# Designing a minibinder for YigI

The target was the medium/long-chain acyl-CoA thioesterase YigI from Actinomycetes.

Target sequence: MLEAQPFSRLLGTSISRIDESGVQLSLDIRDELRQQSGLIHGGVLSYLADNAITYACGLGLGADIVTSGYTIEYVSPARDGVRLLADASLVSAGRTKALGRCEISVEDHDGNTKLVAVAQGTSMVRHRGA

Starting binder: SEEREENRKIYRQVLELLRELQQIARAKRFDEAAFREKMAELRELLKRHPEFRDMAFDLLRNMLEQVPDDSVAAEVIRELLAD

Computed backbone of the complex, before any changes:
């Protein structure tokens, strides 16, 4: 069943912080998230960024939104650590569209973080009779 | 508009309740009374604003995966999901 695969329930993401124009998601690192090289799979980072940006855009648009598109850049290897942290912020919101930005870091046992990816994306209000 | 502003306010309220529930569930000592109180707040909010139900349920199902299966937290989450 495709729906049972790599999504928020399968990955174990959680909301760790909400502020005025942003959200932070966290994801505990497990071996299942790694490629054969030991690096965390880029798809995990992409999903986390998409999810975090969507929640941040919802701060401006509300719940009934869909991702319009996003880009991600993998700026450093994601290997060692205990958690991934996705810090997303609402950059701009109109009546039907919002732009969000996200930085993903790997956190170690001591709470030190290293930036591993940056992303930007847009969400749009669904036409549901709002 | 007033409707859009209200929608954003409710969105934030749902996220805050879910974040608080996650914090209580992850705490070193589980505070059952606080957890039940926040779940009751969420239940009432979703009754008034059913358009947020899917979002909240996805987050609750995610939280359910992260707590012990036989915990009080899991039981309380399942009760709301069964609505």
């Amino acid at each position: 069943m495709l729906e049972a695969q790599p999504f928020s329930r399968l990955l174990g993401t959680s909301i760790s912080r909400i502020d005025e124009s942003g959200v932070q998601l966290s994801l505990d690192i497990r071996d299942e998230l790694r490629q054969q090289s030991g690096l965390i799979h880029g798809g995990v980072l992409s999903y986390l960024a998409d999810n975090a940006i969507t929640y941040a855009c919802g701060l401006g648009l509300g719940a009934d939104i869909v991702t319009s598109g996003y880009t991600i850049e993998y700026v450093s290897p994601a290997r060692d650590g205990v958690r991934l942290l996705a810090d997303a912020s609402l950059v701009s919101a109109g009546r039907t569209k919002a732009l969000g930005r996200c930085e993903i870091s790997v956190e170690d046992h001591d709470g030190n973080t290293k930036l591993v990816a940056v992303a930007q994306g847009t969400s749009m209000v669904r036409h549901r009779g709002a | 508009s007033e409707e859009r502003e209200e929608n954003r306010k409710i969105y934030r309220q749902v996220l805050e309740l879910l974040r608080e529930l996650q914090q209580i569930a992850r705490a070193k000592r589980f505070d059952e009374a606080a957890f039940r109180e926040k779940m009751a707040e969420l239940r009432e909010l979703l009754k008034r604003h059913p358009e947020f139900r899917d979002m909240a349920f996805d987050l609750l199902r995610n939280m359910l995966e992260q707590v012990p299966d036989d915990s009080v937290a899991a039981e309380v989450i399942r009760e709301l999901l069964a609505d």

All structures and binding outcomes here were predicted from modelled interfaces, not measured.

## Round 1: Y11→F + R12→Q

On binder helix 1, Y11 lay against target Y55, G58, L59, G62 and A63, hydrogen-bonding to Y55's backbone. Binder R12 bonded to the backbone of target D19 and E20. The predicted effect on affinity was detrimental, so the starting design remained the current lead. F11 kept the packing, but neither new residue preserved those hydrogen bonds, a likely cost.

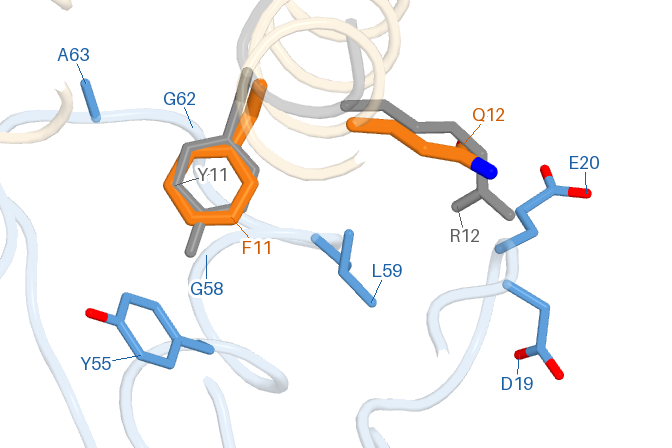
Y11→F + R12→Q near target D19, E20 and Y55, with old side chains gray, new ones orange and target residues blue. Dashes in these pictures mark polar contacts in a single prediction; the discussion ignores those that don't recur across predictions.

## Round 2: R19→F + A25→I

Binder R19 lay along the target's I15–I18 strand, while A25 had no lasting contact. For predicted binding, the pair was neutral and was not kept. F19 covered the same strand and I25 stayed clear, suggesting that position 19 supplied bulk more than charge.

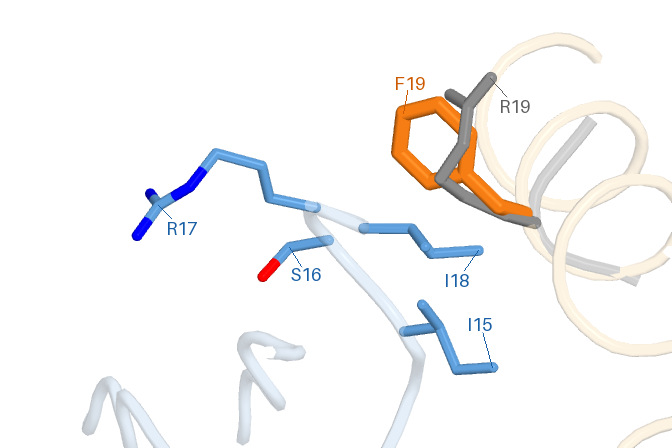
R19→F beside target I15–I18.

## Round 3: L59→I + N62→E

On binder helix 3, L59 touched target I15 and Y55, and N62 hydrogen-bonded to target T13's backbone. This variant was a stronger predicted binder and became the current lead. I59 retained Y55, while E62 only grazed target S8, T13 and Y47. New packing of binder R12 and L15 against target L59 may have helped.

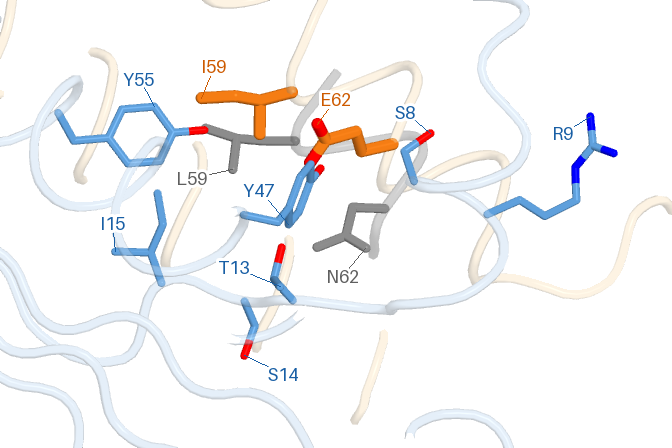
L59→I + N62→E near target T13, I15, Y47 and Y55.

## Round 4: Y11→F + Q22→R

Binder Y11 rested on target G58, L59, G62 and A63. Binder Q22 touched target S14 and bonded to I15's backbone. Built from the current lead, the variant was predicted to be much the weaker binder. F11 preserved the ring's contacts but R22 lost the backbone bond, making arginine the likelier culprit.

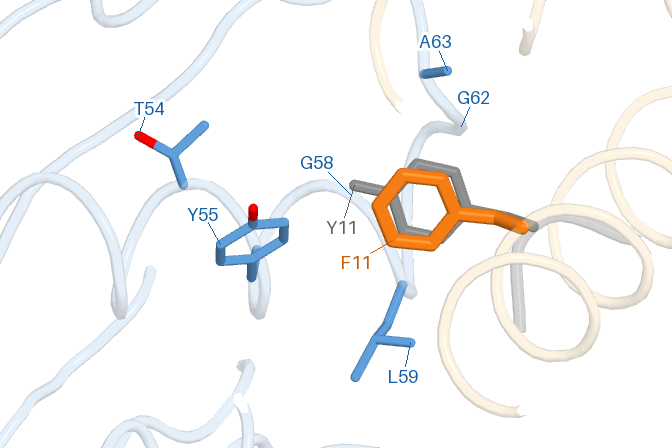
Y11→F among target G58, L59, G62 and A63.

## Round 5: R19→S + I59→L

Binder R19 touched target I15 and I18, and binder I59 touched target Y55. Here the swaps lowered predicted binding. L59 kept Y55, and S19 bonded to I15's backbone but no longer reached I18. Helix 1 also lost its round 3 packing gains, so either swap could have been responsible.

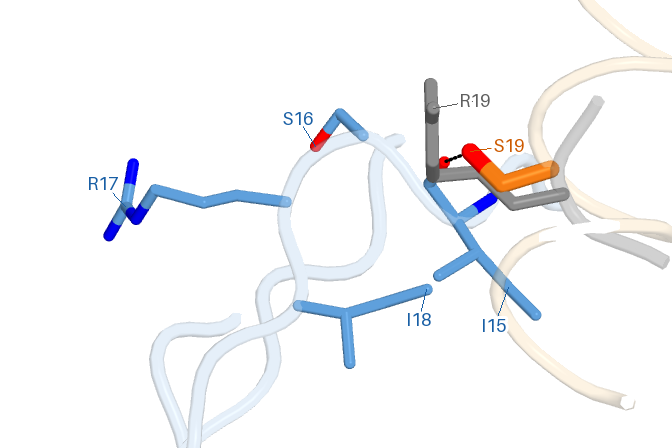
R19→S beside target I15–I18.

## Round 6: Y11→F + Q66→N

Binder Y11 still occupied the target's G58–A63 patch, while Q66 touched target G12 and bonded to T13's backbone. The predicted effect on affinity was beneficial, and both swaps joined the current lead. F11 stayed on the patch and N66 on G12. Binder E62 gained a bond to G12's backbone, and R12 bonded to the backbone of target D19 and E20, perhaps reflecting better-seated helices.

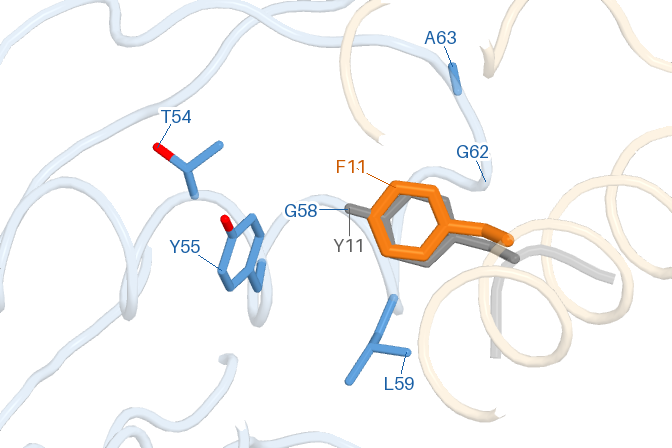
Y11→F near target G58, L59 and A63.

## Round 7: E51→L + F52→W

Binder E51 skimmed target D64, and F52 sat on target G62 and A63. For predicted binding, these swaps were neutral, leaving the current lead unchanged. L51 settled against A63 and D64, while W52 matched the old ring's contacts. Extra hydrophobic bulk on this loop apparently offered little.

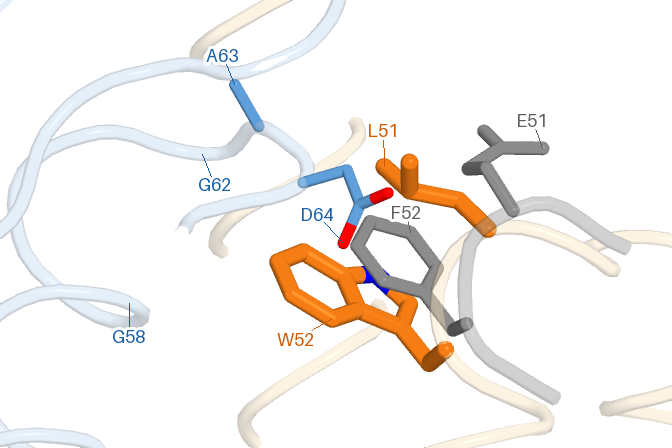
E51→L + F52→W beside target G62, A63 and D64.

## Round 8: R12→M + R26→S

Binder R12 bonded to the backbone of target D19 and E20, and binder R26 formed a salt bridge with target D28. This variant was a far weaker predicted binder than the current lead. M12 touched the loop without hydrogen-bonding, and S26 lost contact. As in round 1, arginine's donor groups were probably missed, though the salt bridge may also have mattered.

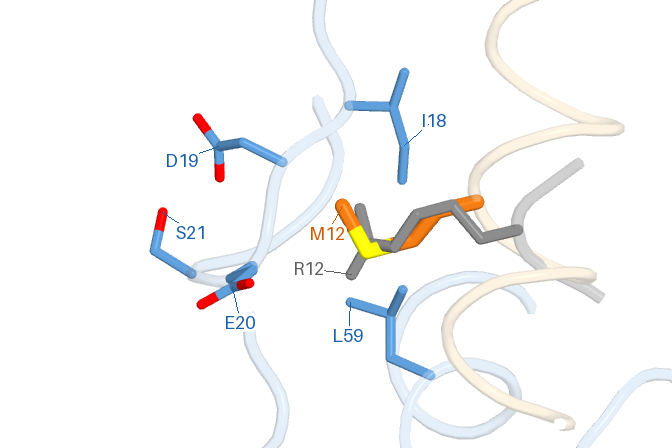
R12→M near target D19, E20 and L59.

## Round 9: F11→Y + D54→M

Binder F11 touched target G58, L59 and A63, while binder D54 sat near the like-charged target D64. The resulting variant was predicted to be neither stronger nor weaker than the current lead, which stood. Y11 covered the same patch and M54 only brushed D64. Relieving the repulsion showed no net benefit, possibly offset by the loss of binder R12's backbone bonds.

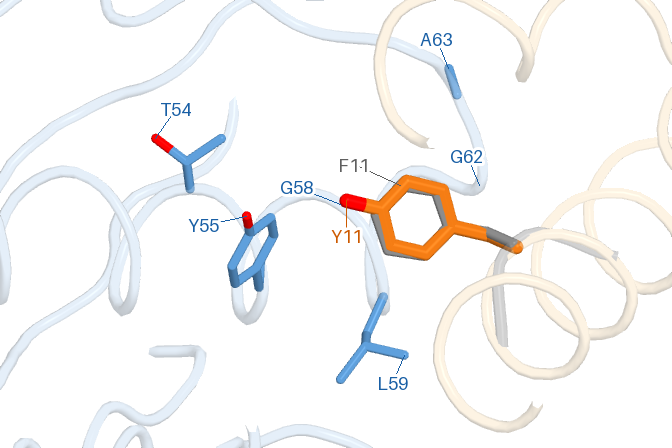
F11→Y among target G58, L59, G62 and A63.

## Round 10: L15→A + E62→D

Binder L15 nestled against target Y55 and L59. Binder E62 hydrogen-bonded to the target's G12–T13 backbone and the T13 and Y47 side chains. Here the swaps sharply lowered predicted binding. Both shorter residues made only glancing contact. Aspartate kept the charge but apparently lacked the reach, while alanine gave up hydrophobic packing.

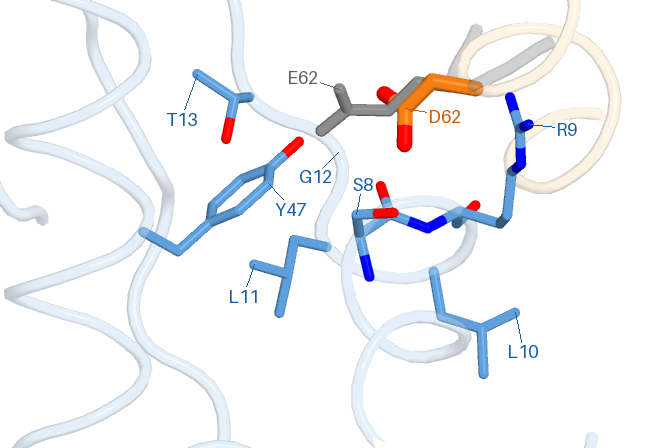
E62→D near target S8–T13 and Y47.

## Round 11: R8→M + E62→K

Binder R8 touched target L59, G60 and G62, and binder E62 held its network around target G12, T13 and Y47. The predicted effect on affinity was detrimental. M8 lost L59, and K62 bonded to target N51 instead of its old partners. Lysine's side chain donates hydrogen bonds, so it probably could not replace an accepting carboxylate.

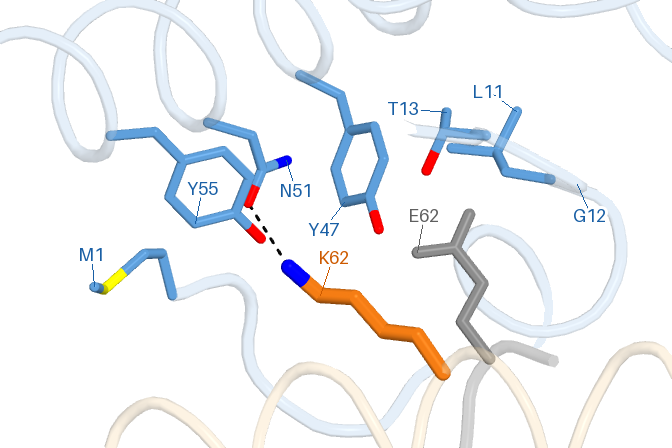
E62→K near target G12, T13, Y47 and N51.

## Round 12: R19→N + E62→L

Binder R19 spanned target I15 and I18, and binder E62 engaged target G12, T13 and Y47. For predicted binding, the pair was strongly detrimental. N19, like serine earlier, bonded to I15's backbone but lost I18. L62 scarcely reached target L11, and its nonpolar side chain could not sustain the hydrogen bonds, a plausible source of the drop.

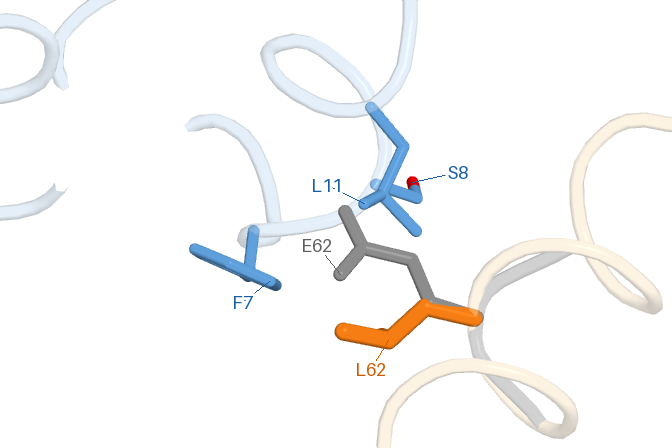
E62→L near target F7, S8 and L11, with the old binder overlaid on the new pose.

## Round 13: Q22→A + E65→V

Binder Q22 touched target S14 and bonded to I15's backbone, whereas E65 had no stable partner. This variant was a stronger predicted binder and became the current lead. A22 made little contact, but V65 settled on target L10, L11 and G12. Covering those leucines with a nonpolar group plausibly helped. Q22's bond seemed dispensable, so round 4 may instead have reflected arginine's size or charge.

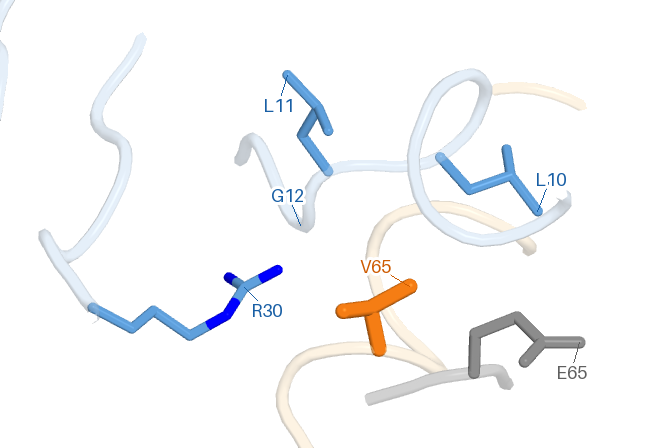
E65→V beside target L10, L11 and G12.

## Round 14: R4→I + M55→F

Binder R4 leaned on target R95, and binder M55 on target Y55. Built from the current lead, the variant was predicted to be by far the weaker binder. I4 lost contact, while F55 added target D64 and I65. Binder R19 and I59 lost some strand packing, so the rigid ring may have shifted the fit, though the swaps were not tested separately.

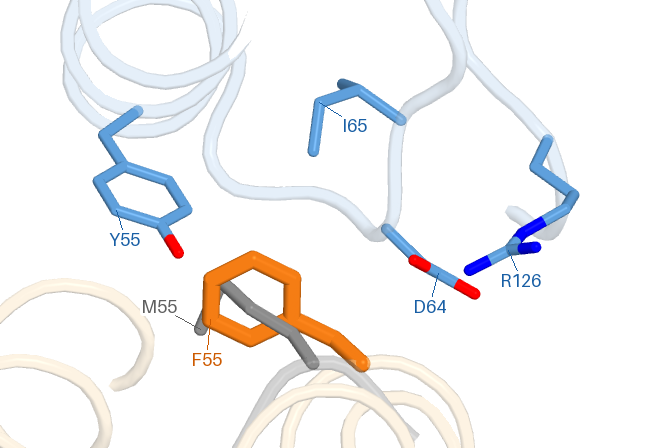
M55→F near target Y55, D64 and I65.

## Round 15: F11→Y + P50→W

Binder F11 lay on target G58, L59, G62 and A63, while P50 had no persistent contact. Here the swaps kept predicted binding steady and were not adopted. Y11 reproduced the contacts and W50 stayed clear. Either ring seemed acceptable, hinting that Q66→N drove the gain in round 6.

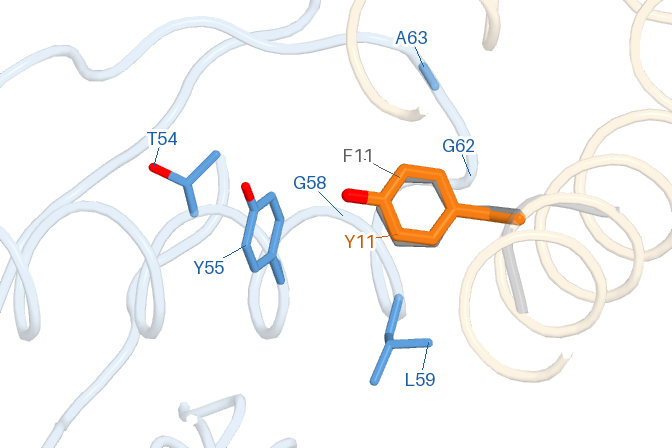
F11→Y against target G58, L59, G62 and A63.

## Round 16: E62→N + V65→A

Binder E62 bonded to the target's L11–T13 backbone and the T13 and Y47 side chains, while V65 covered target L10–G12. The predicted effect on affinity was detrimental. N62 kept much of the network but lost the L11 bond, and A65 touched only L10. Both losses probably loosened the hold on this loop.

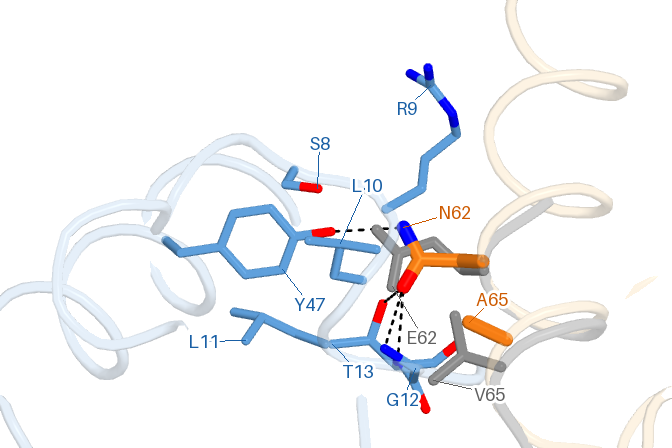
E62→N + V65→A near target L10–T13 and Y47.

## The final design

The round 13 design was the overall best, carrying Y11→F + Q22→A + L59→I + N62→E + E65→V + Q66→N. It was predicted to bind far better than the start, with a confidently modelled interface.

Final binder: SEEREENRKIFRQVLELLRELAQIARAKRFDEAAFREKMAELRELLKRHPEFRDMAFDILREMLVNVPDDSVAAEVIRELLAD

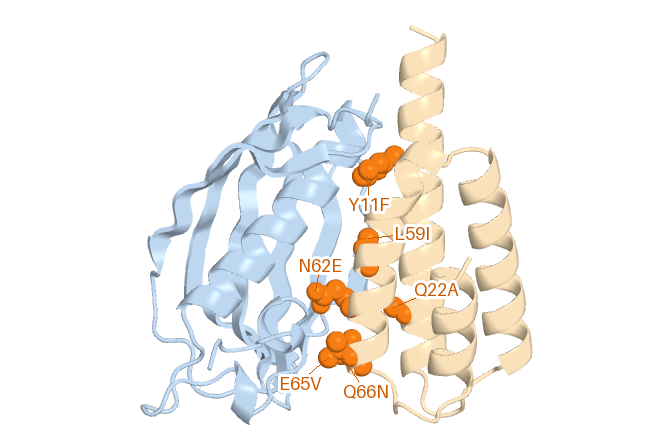
The final complex, with the target pale blue, the binder pale orange and changed side chains as orange spheres.

## What the predictions favored

Because swaps came in pairs, individual preferences remained inferences. At the target's L10–T13 loop and Y47, the predictions favored glutamate at binder position 62, flanked by nonpolar V65 and compact N66. Along helix 1, they favored an aromatic ring at 11 for the target's G58–A63 patch, arginine at 12 for the D19–E20 backbone, leucine at 15, a large side chain at 19 along the I15–I18 strand, and room-sparing alanine at 22. Binder M55 and I59 supplied hydrophobic contact with target Y55.

The changes to avoid were shortening binder residues 15, 19 or 65, replacing R12 or E62, and placing arginine at 22. Variants that removed binder R4, R8 or R26, or introduced F55, also fared worse in the models, while added bulk at 25 and 50–52 brought no predicted gain.